Student: Which surface does this minibinder cover on its target, an SH3 domain-containing protein from Allomuricauda?

The target sequence is: MKYLVLLVSVVFLGCKVQKAKDLSDEYKIVNLVLKKVDSEQFMLYDEIYNYNLDFTIVGVYKGWYNKHLTGKIIPMASKDLEWILDYYDIEFISKKINSDTIKTKWDRKQIKNPNLIYASDRPDLVESTDLPRPPRVELSKPYLNEDRSKAMIIRIIGGNGFLILAKKVDGKWLLCGNIEYMVS

The starting binder is: MPGKLPRAQYVSGIWGMAMNMDSTDMDPEEYYEKLNKMSDEELEKAFKEEYEKYEEWKKKKNQ

Modelled complex:
């Protein structure tokens, strides 16, 4: 038994750079953000939200970061917001967003959330006005800084847009607050 | 240029483009409040103008 486990471990160490079910940093962040949606059910749009990300993610963060550096309170910022990204990080993320033009869909196999309903699976709920329906969520991909230790991501719930920050500490992603940049 | 947008997206888009370009001398919070007081017609016009500047600015930055 020990020798079989050791042999299997040695073989899979070469392949275990990823481990069979290990998520990318991007999907770890996505799952972390979706876990915080406070609803028994919510609908996720199948397509990754990518509208105007260069001036919503980068412009919004930069604008309020500049005001924050003056020592003033930012009323759109959550109380737990940590200003973790500097101008170098902002510029790097801007370049990543500007090179990312392909419209893609979520890989469902990498999203683990018991409360999630995909919008394409329930067109009746998308079009219904007769019953209470689950909140509709749009989510961008996360955009990571150069060393992949910090990220920004857009979440829209019911037309209210949030720029969410995340950081990686000892291999684990944590949320660092948000800026409500769009109020419907 | 994008098609017709919800009002809140015009506001956040104009604001975000201006902050990214450093194209206004106005305090960020004052500018945000100004945009929120504009009419839908004014916002659509401002968005178009800002978007054209922004696309030109990106082109120069990438040279």

Tutor: Mainly a helical face running from target Asp54 to Lys67, plus nearby Pro75, Met76, Tyr181 and Met182. All structures and binding outcomes here are computed, not measured. Each variant is compared with the parent, the best design so far.

Student: Is N20F predicted to be better, worse or tied?

Tutor: Worse. In the binder's first helix, Phe20 keeps Asn20's backbone hydrogen bond to target Lys62 and adds contact with Val58, Gly59 and Ser94. These contacts don't explain the setback.

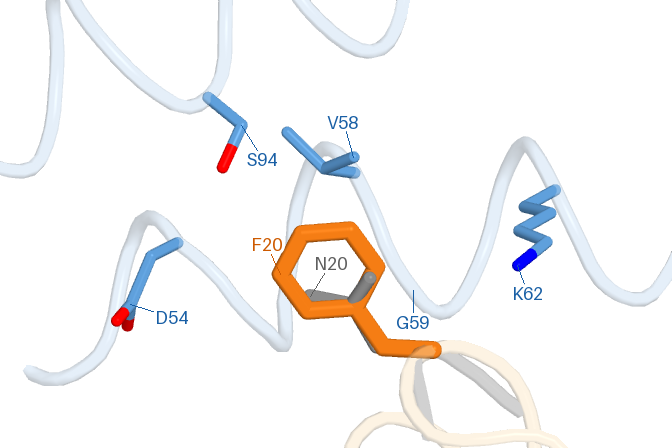
N20F near target Val58, Gly59 and Lys62, with the old side chain gray, the new one orange and target residues blue. Throughout, dashed lines are the polar contacts of just the one model drawn; only those that persist from model to model count as bonds in the text.

Student: Does Q9E help or hinder predicted binding?

Tutor: It hinders. Either side chain at this first-helix position rests against target Met182, so a charge may be unwelcome beside that nonpolar neighbor.

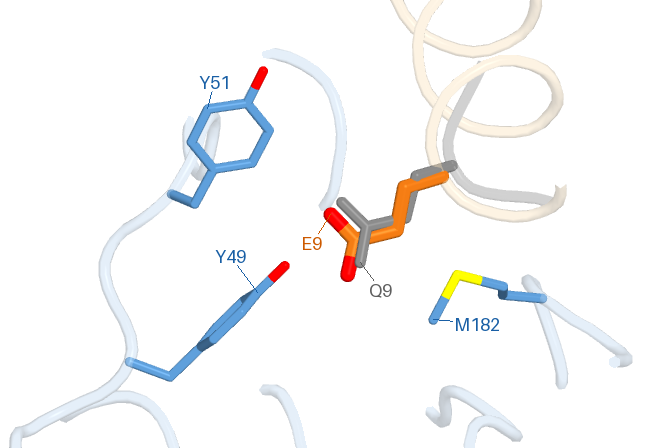
Q9E beside target Met182.

Student: What does L5A do to the modelled strength of the complex?

Tutor: Nothing notable. Shortening this leucine in the binder's opening loop removes its contact with target Tyr51, which appears dispensable. The parent stays.

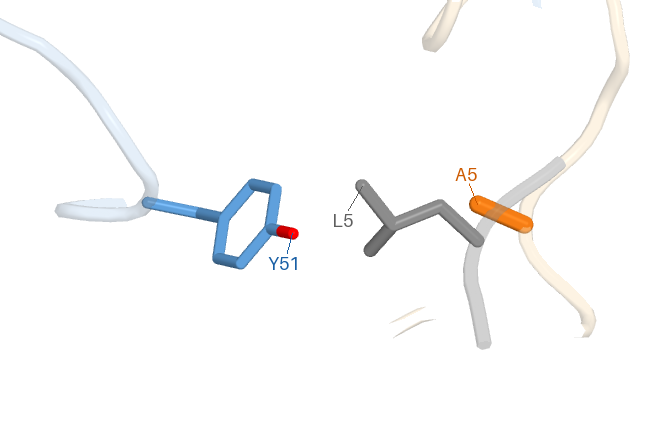
L5A beside target Tyr51.

Student: How would you tag G13F?

Tutor: Predicted better, and it becomes the parent. Gly13, in the first helix, only grazes target Phe55, whereas phenylalanine lies against Asn52, Phe55 and Thr56. The ring probably fills vacant space, and replacing glycine may also steady the helix.

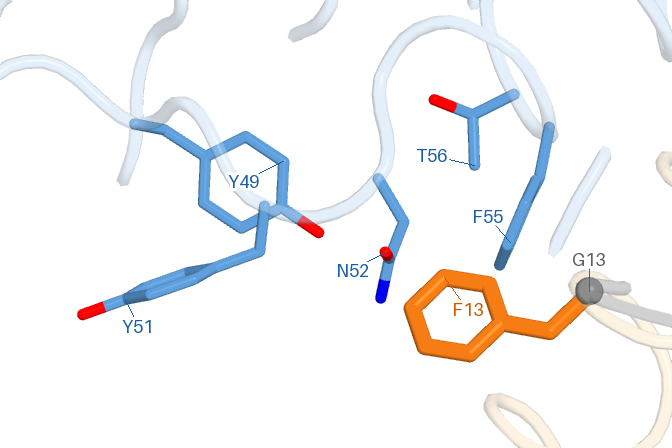
G13F near target Asn52, Phe55 and Thr56.

Student: Your verdict on E29Y?

Tutor: A large hindrance to predicted binding. Tyrosine in the second helix keeps contact with target Trp64 and Pro75 and adds Met76, but loses Glu29's salt bridge to Lys67. The extra packing seems a poor trade for that charge pair.

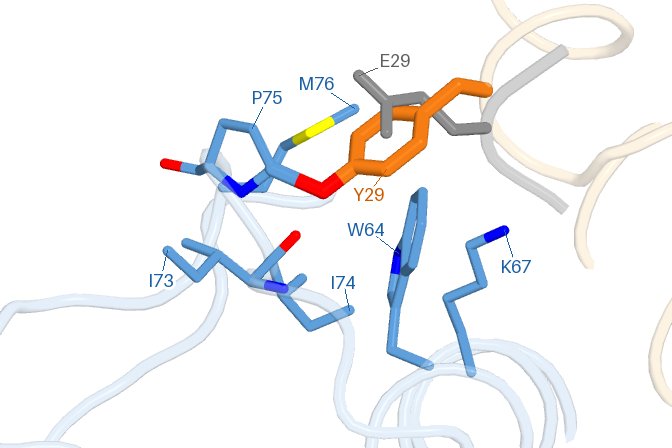
E29Y among target Trp64, Lys67, Pro75 and Met76.

Student: What do F13V and P28V together do to the complex?

Tutor: They greatly weaken it in the prediction. Val13 retains target Asn52 and Phe55 but no longer reaches Thr56. Val28, in the second helix, touches Lys67 as proline does. Either edit could be responsible.

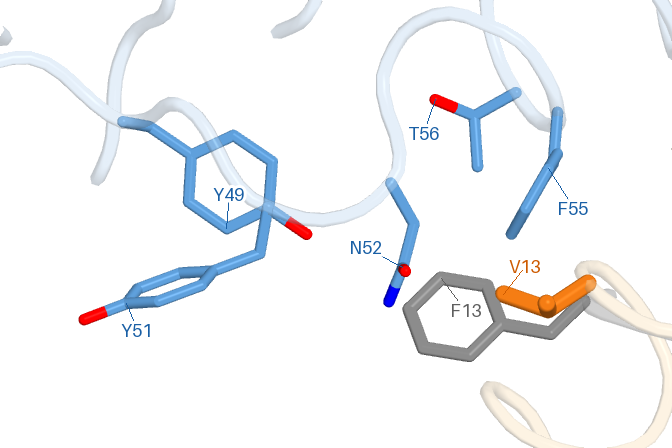
F13V near target Asn52, Phe55 and Thr56.

Student: Better, worse or tied for Y54H?

Tutor: Predicted worse. Binder Tyr54, in the third helix, hydrogen-bonds to target Asp54 and lies against both it and Phe55. Histidine keeps only Phe55, perhaps being too short to reach the acid. Binder Ala8 also loses target Met182.

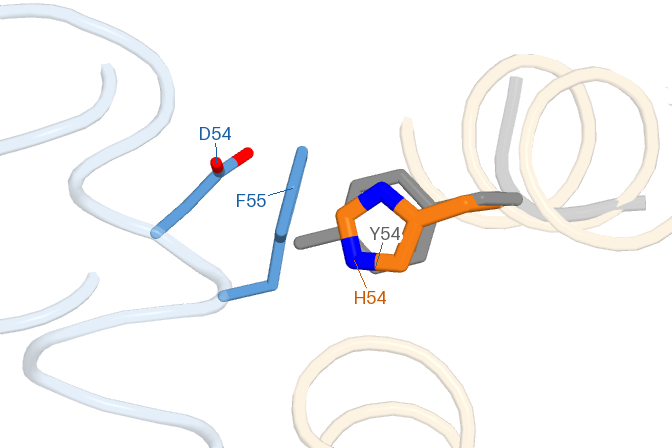
Y54H beside target Asp54 and Phe55.

Student: Is Y51L a help or a hindrance?

Tutor: Neither, by prediction, so the parent stays. Binder Tyr51, in the third helix, rests on target Phe55, which leucine merely brushes. That contact seems to contribute little.

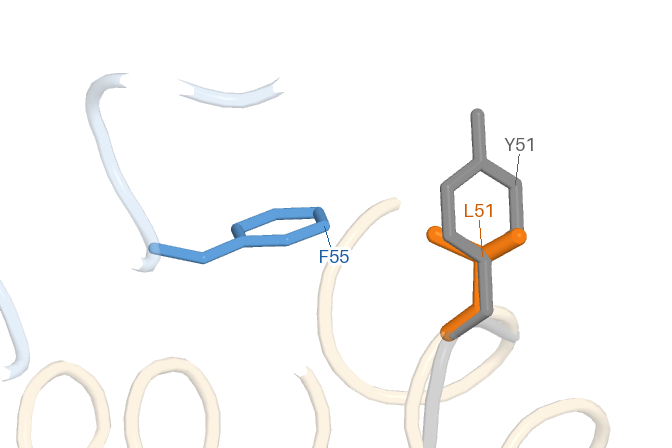
Y51L beside target Phe55.

Student: How does Y32L affect the complex?

Tutor: It strengthens the modelled complex and is carried forward. Tyr32, in the second helix, sits against target Met76, while leucine only lightly touches Trp64 and Met76. A smaller nonpolar side chain may fit more comfortably, though the contacts show no clear gain.

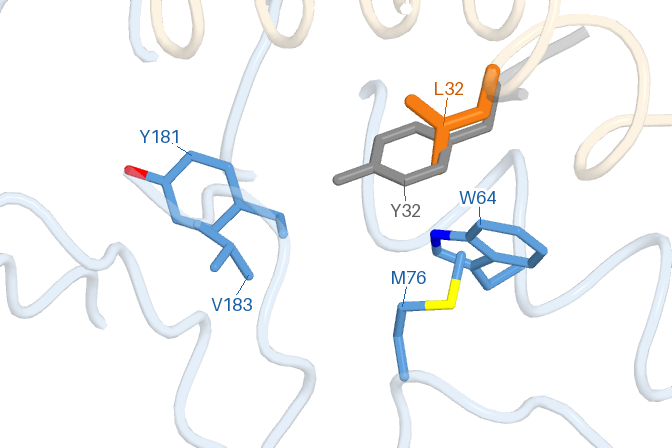
Y32L near target Trp64 and Met76.

Student: Which tag does D27N get?

Tutor: Predicted far worse. Asp27, in the loop before the binder's second helix, forms a salt bridge with target Lys67. With asparagine, the binder cannot be placed reliably, so its contacts are unknown. The shapes are similar, which suggests the charge matters.

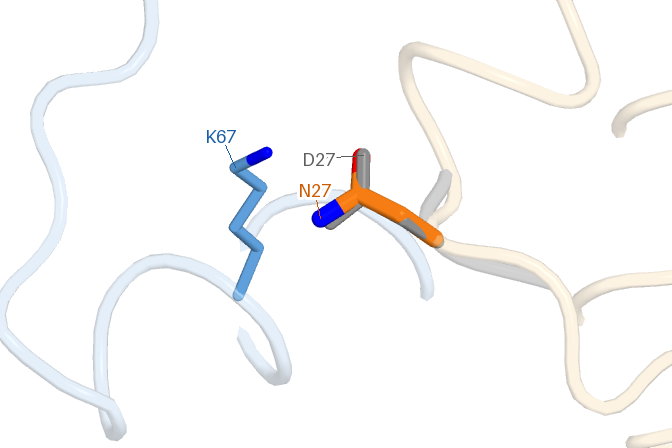
D27N near target Lys67, with the variant laid onto the parent's pose.

Student: And your verdict on Y54R?

Tutor: A predicted hindrance. Arginine makes a salt bridge with target Asp54 and keeps Phe55, but loses tyrosine's packing against Asp54, and binder Ala8 again loses target Met182. As histidine also falls short, tyrosine's particular shape and hydroxyl may matter more than charge.

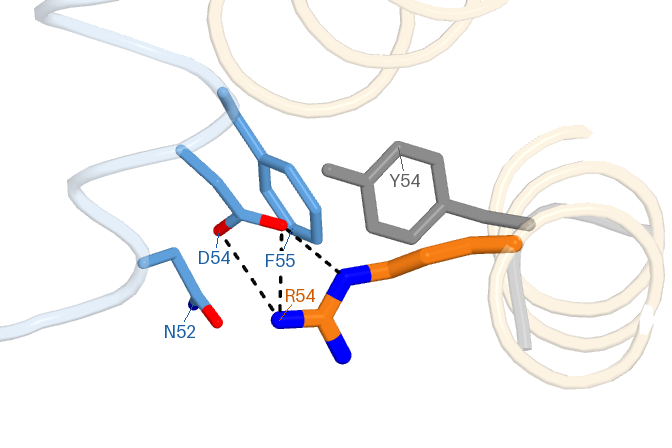
Y54R beside target Asp54 and Phe55.

Student: What does combining P6S with N20F do?

Tutor: It strengthens predicted binding, giving a new parent. Binder position 6, in the opening loop, makes no lasting target contact either way. Phe20 trades Asn20's hydrogen bond to the backbone of target Asp54 for packing on Asp54 and Val58, keeping its backbone bond to Lys62. Binder Met19 gains a backbone bond to Lys62, while Phe13 loses target Asn52. N20F alone fares worse in the starting design, so the gain could reflect P6S, the changed parent or the combination.

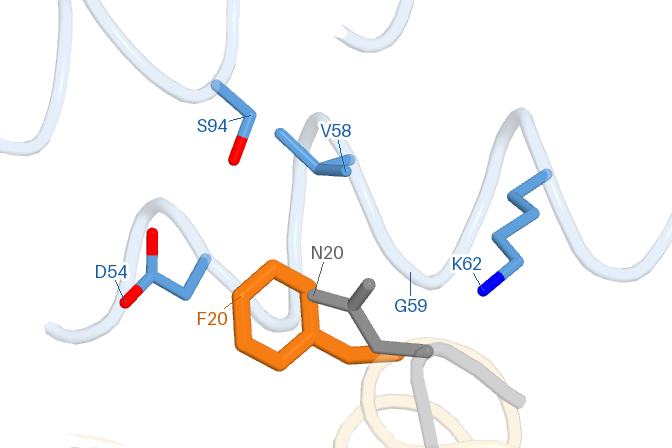
N20F near target Asp54, Val58 and Lys62.

Student: How do you tag E55L?

Tutor: A predicted tie, so it isn't kept. Neither residue at this third-helix position holds a contact with the target. Binder Lys58 gains a salt bridge to target Asp54, without evident benefit.

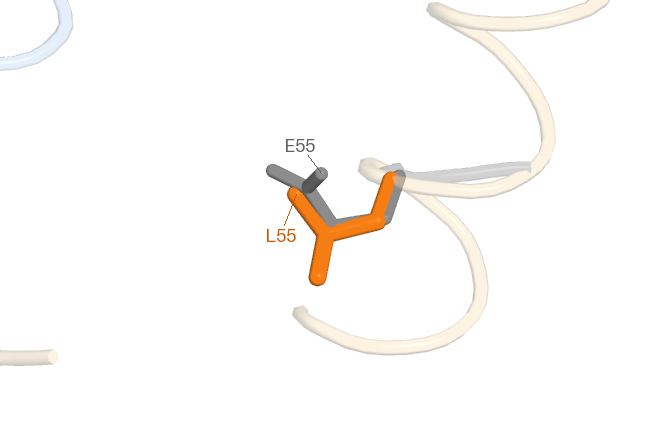
E55L, with no target residue close enough to draw.

Student: Does M19N help or hinder?

Tutor: It greatly hinders predicted binding. Met19, in the first helix, covers target Gly59 and Gly63. Asparagine still touches both and hydrogen-bonds to Gly59's backbone, but the backbone bond to Lys62 disappears. Glycines leave a shallow hollow on a helix, which a long nonpolar side chain probably fills better.

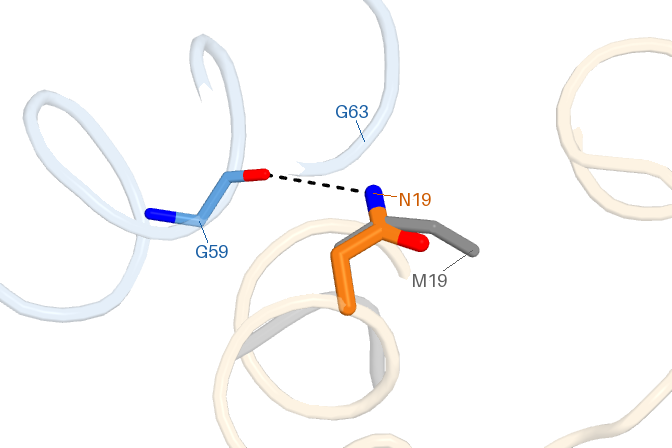
M19N against target Gly59 and Gly63.

Student: What does Y51M do to the strength?

Tutor: Nothing notable in the prediction, and the parent stays. Methionine settles against target Phe55, which binder Tyr51 only skims in this parent. As with leucine, the position seems tolerant.

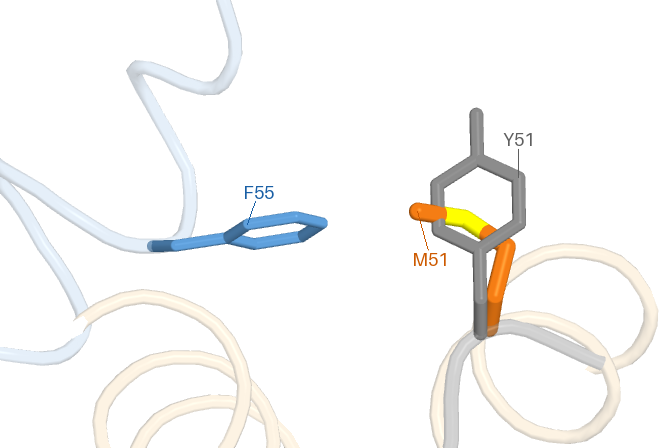
Y51M beside target Phe55.

Student: Better, worse or tied for A8S with F20Q?

Tutor: Predicted worse. In the first helix, Ser8 just grazes target Met182, Val183 and Ser184, as alanine does. Gln20 keeps Val58 and replaces the ring's packing on Asp54 with hydrogen bonds to Asp54 and Ser94. Elsewhere, binder Leu32 loses target Met76 and Ser12 loses Met182. The new bonds don't rescue the variant, but neither edit can be singled out.

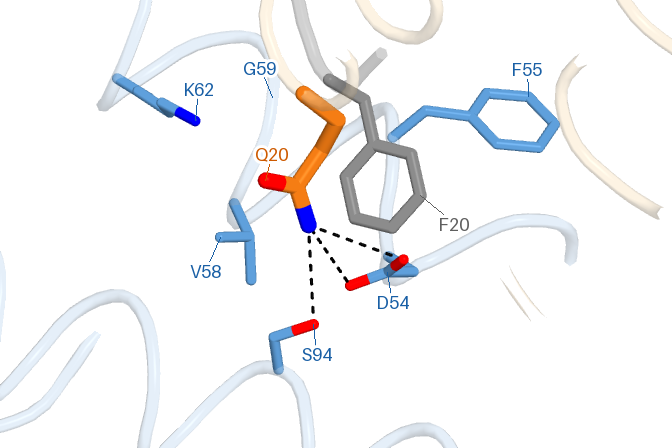
F20Q near target Asp54, Val58 and Ser94.

Student: What is your verdict on D27S?

Tutor: A large predicted hindrance. Serine loses Asp27's packing and salt bridge with target Lys67, and binder contacts with Lys62, Pro75 and Met76 slip too. With both neutral replacements faring badly, this charge pair probably anchors the loop.

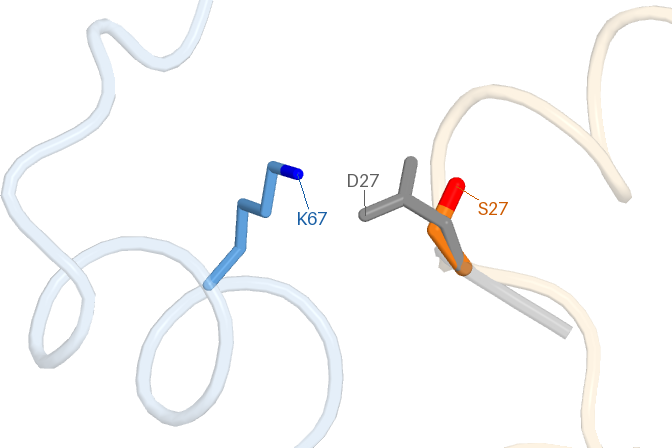
D27S near target Lys67.

Student: How do M1L and L32I together affect the complex?

Tutor: They sharply weaken the modelled complex. The binder's first residue has no stable target contact in either form. Leu32 now rests on target Trp64 and Met76, but isoleucine keeps only Trp64. Its branching near the backbone may fit poorly, although M1L cannot be excluded.

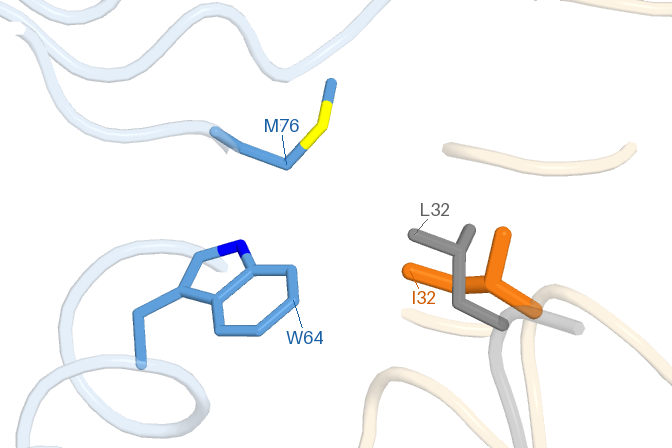
L32I near target Trp64 and Met76.

Student: Which design comes out best overall?

Tutor: The one carrying G13F, Y32L, P6S and N20F. It is predicted to bind far better than the start, with a confidently modelled interface.

Its sequence is: MPGKLSRAQYVSFIWGMAMFMDSTDMDPEEYLEKLNKMSDEELEKAFKEEYEKYEEWKKKKNQ

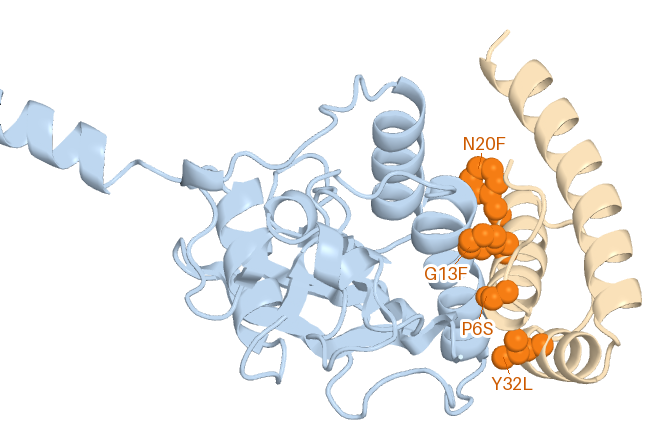
The final complex, with the target pale blue, the binder pale orange and side chains that differ from the start as orange spheres.

Student: So what does this target want from a binder?

Tutor: The predictions favor acidic side chains at binder positions 27 and 29, both paired with target Lys67. They also favor nonpolar cover along the target helix: Phe13 on Phe55 and Thr56, Met19 over Gly59 and Gly63, and Leu32 by Trp64 and Met76. Binder Tyr54 suits target Asp54 and Phe55, offering both a ring and a hydroxyl.

Phe20 belongs to the best design, but its value is uncertain and may depend on context. Binder Trp15 against target Val60, Gly63 and Trp64, and Asp22 paired with Lys62, persist but are untested. Binder positions 5, 51 and 55 tolerate the edits tried.

The predictions argue against removing either acid facing Lys67, putting a short polar residue at binder position 19, replacing Tyr54 with histidine or arginine, or placing glutamate at position 9 beside target Met182.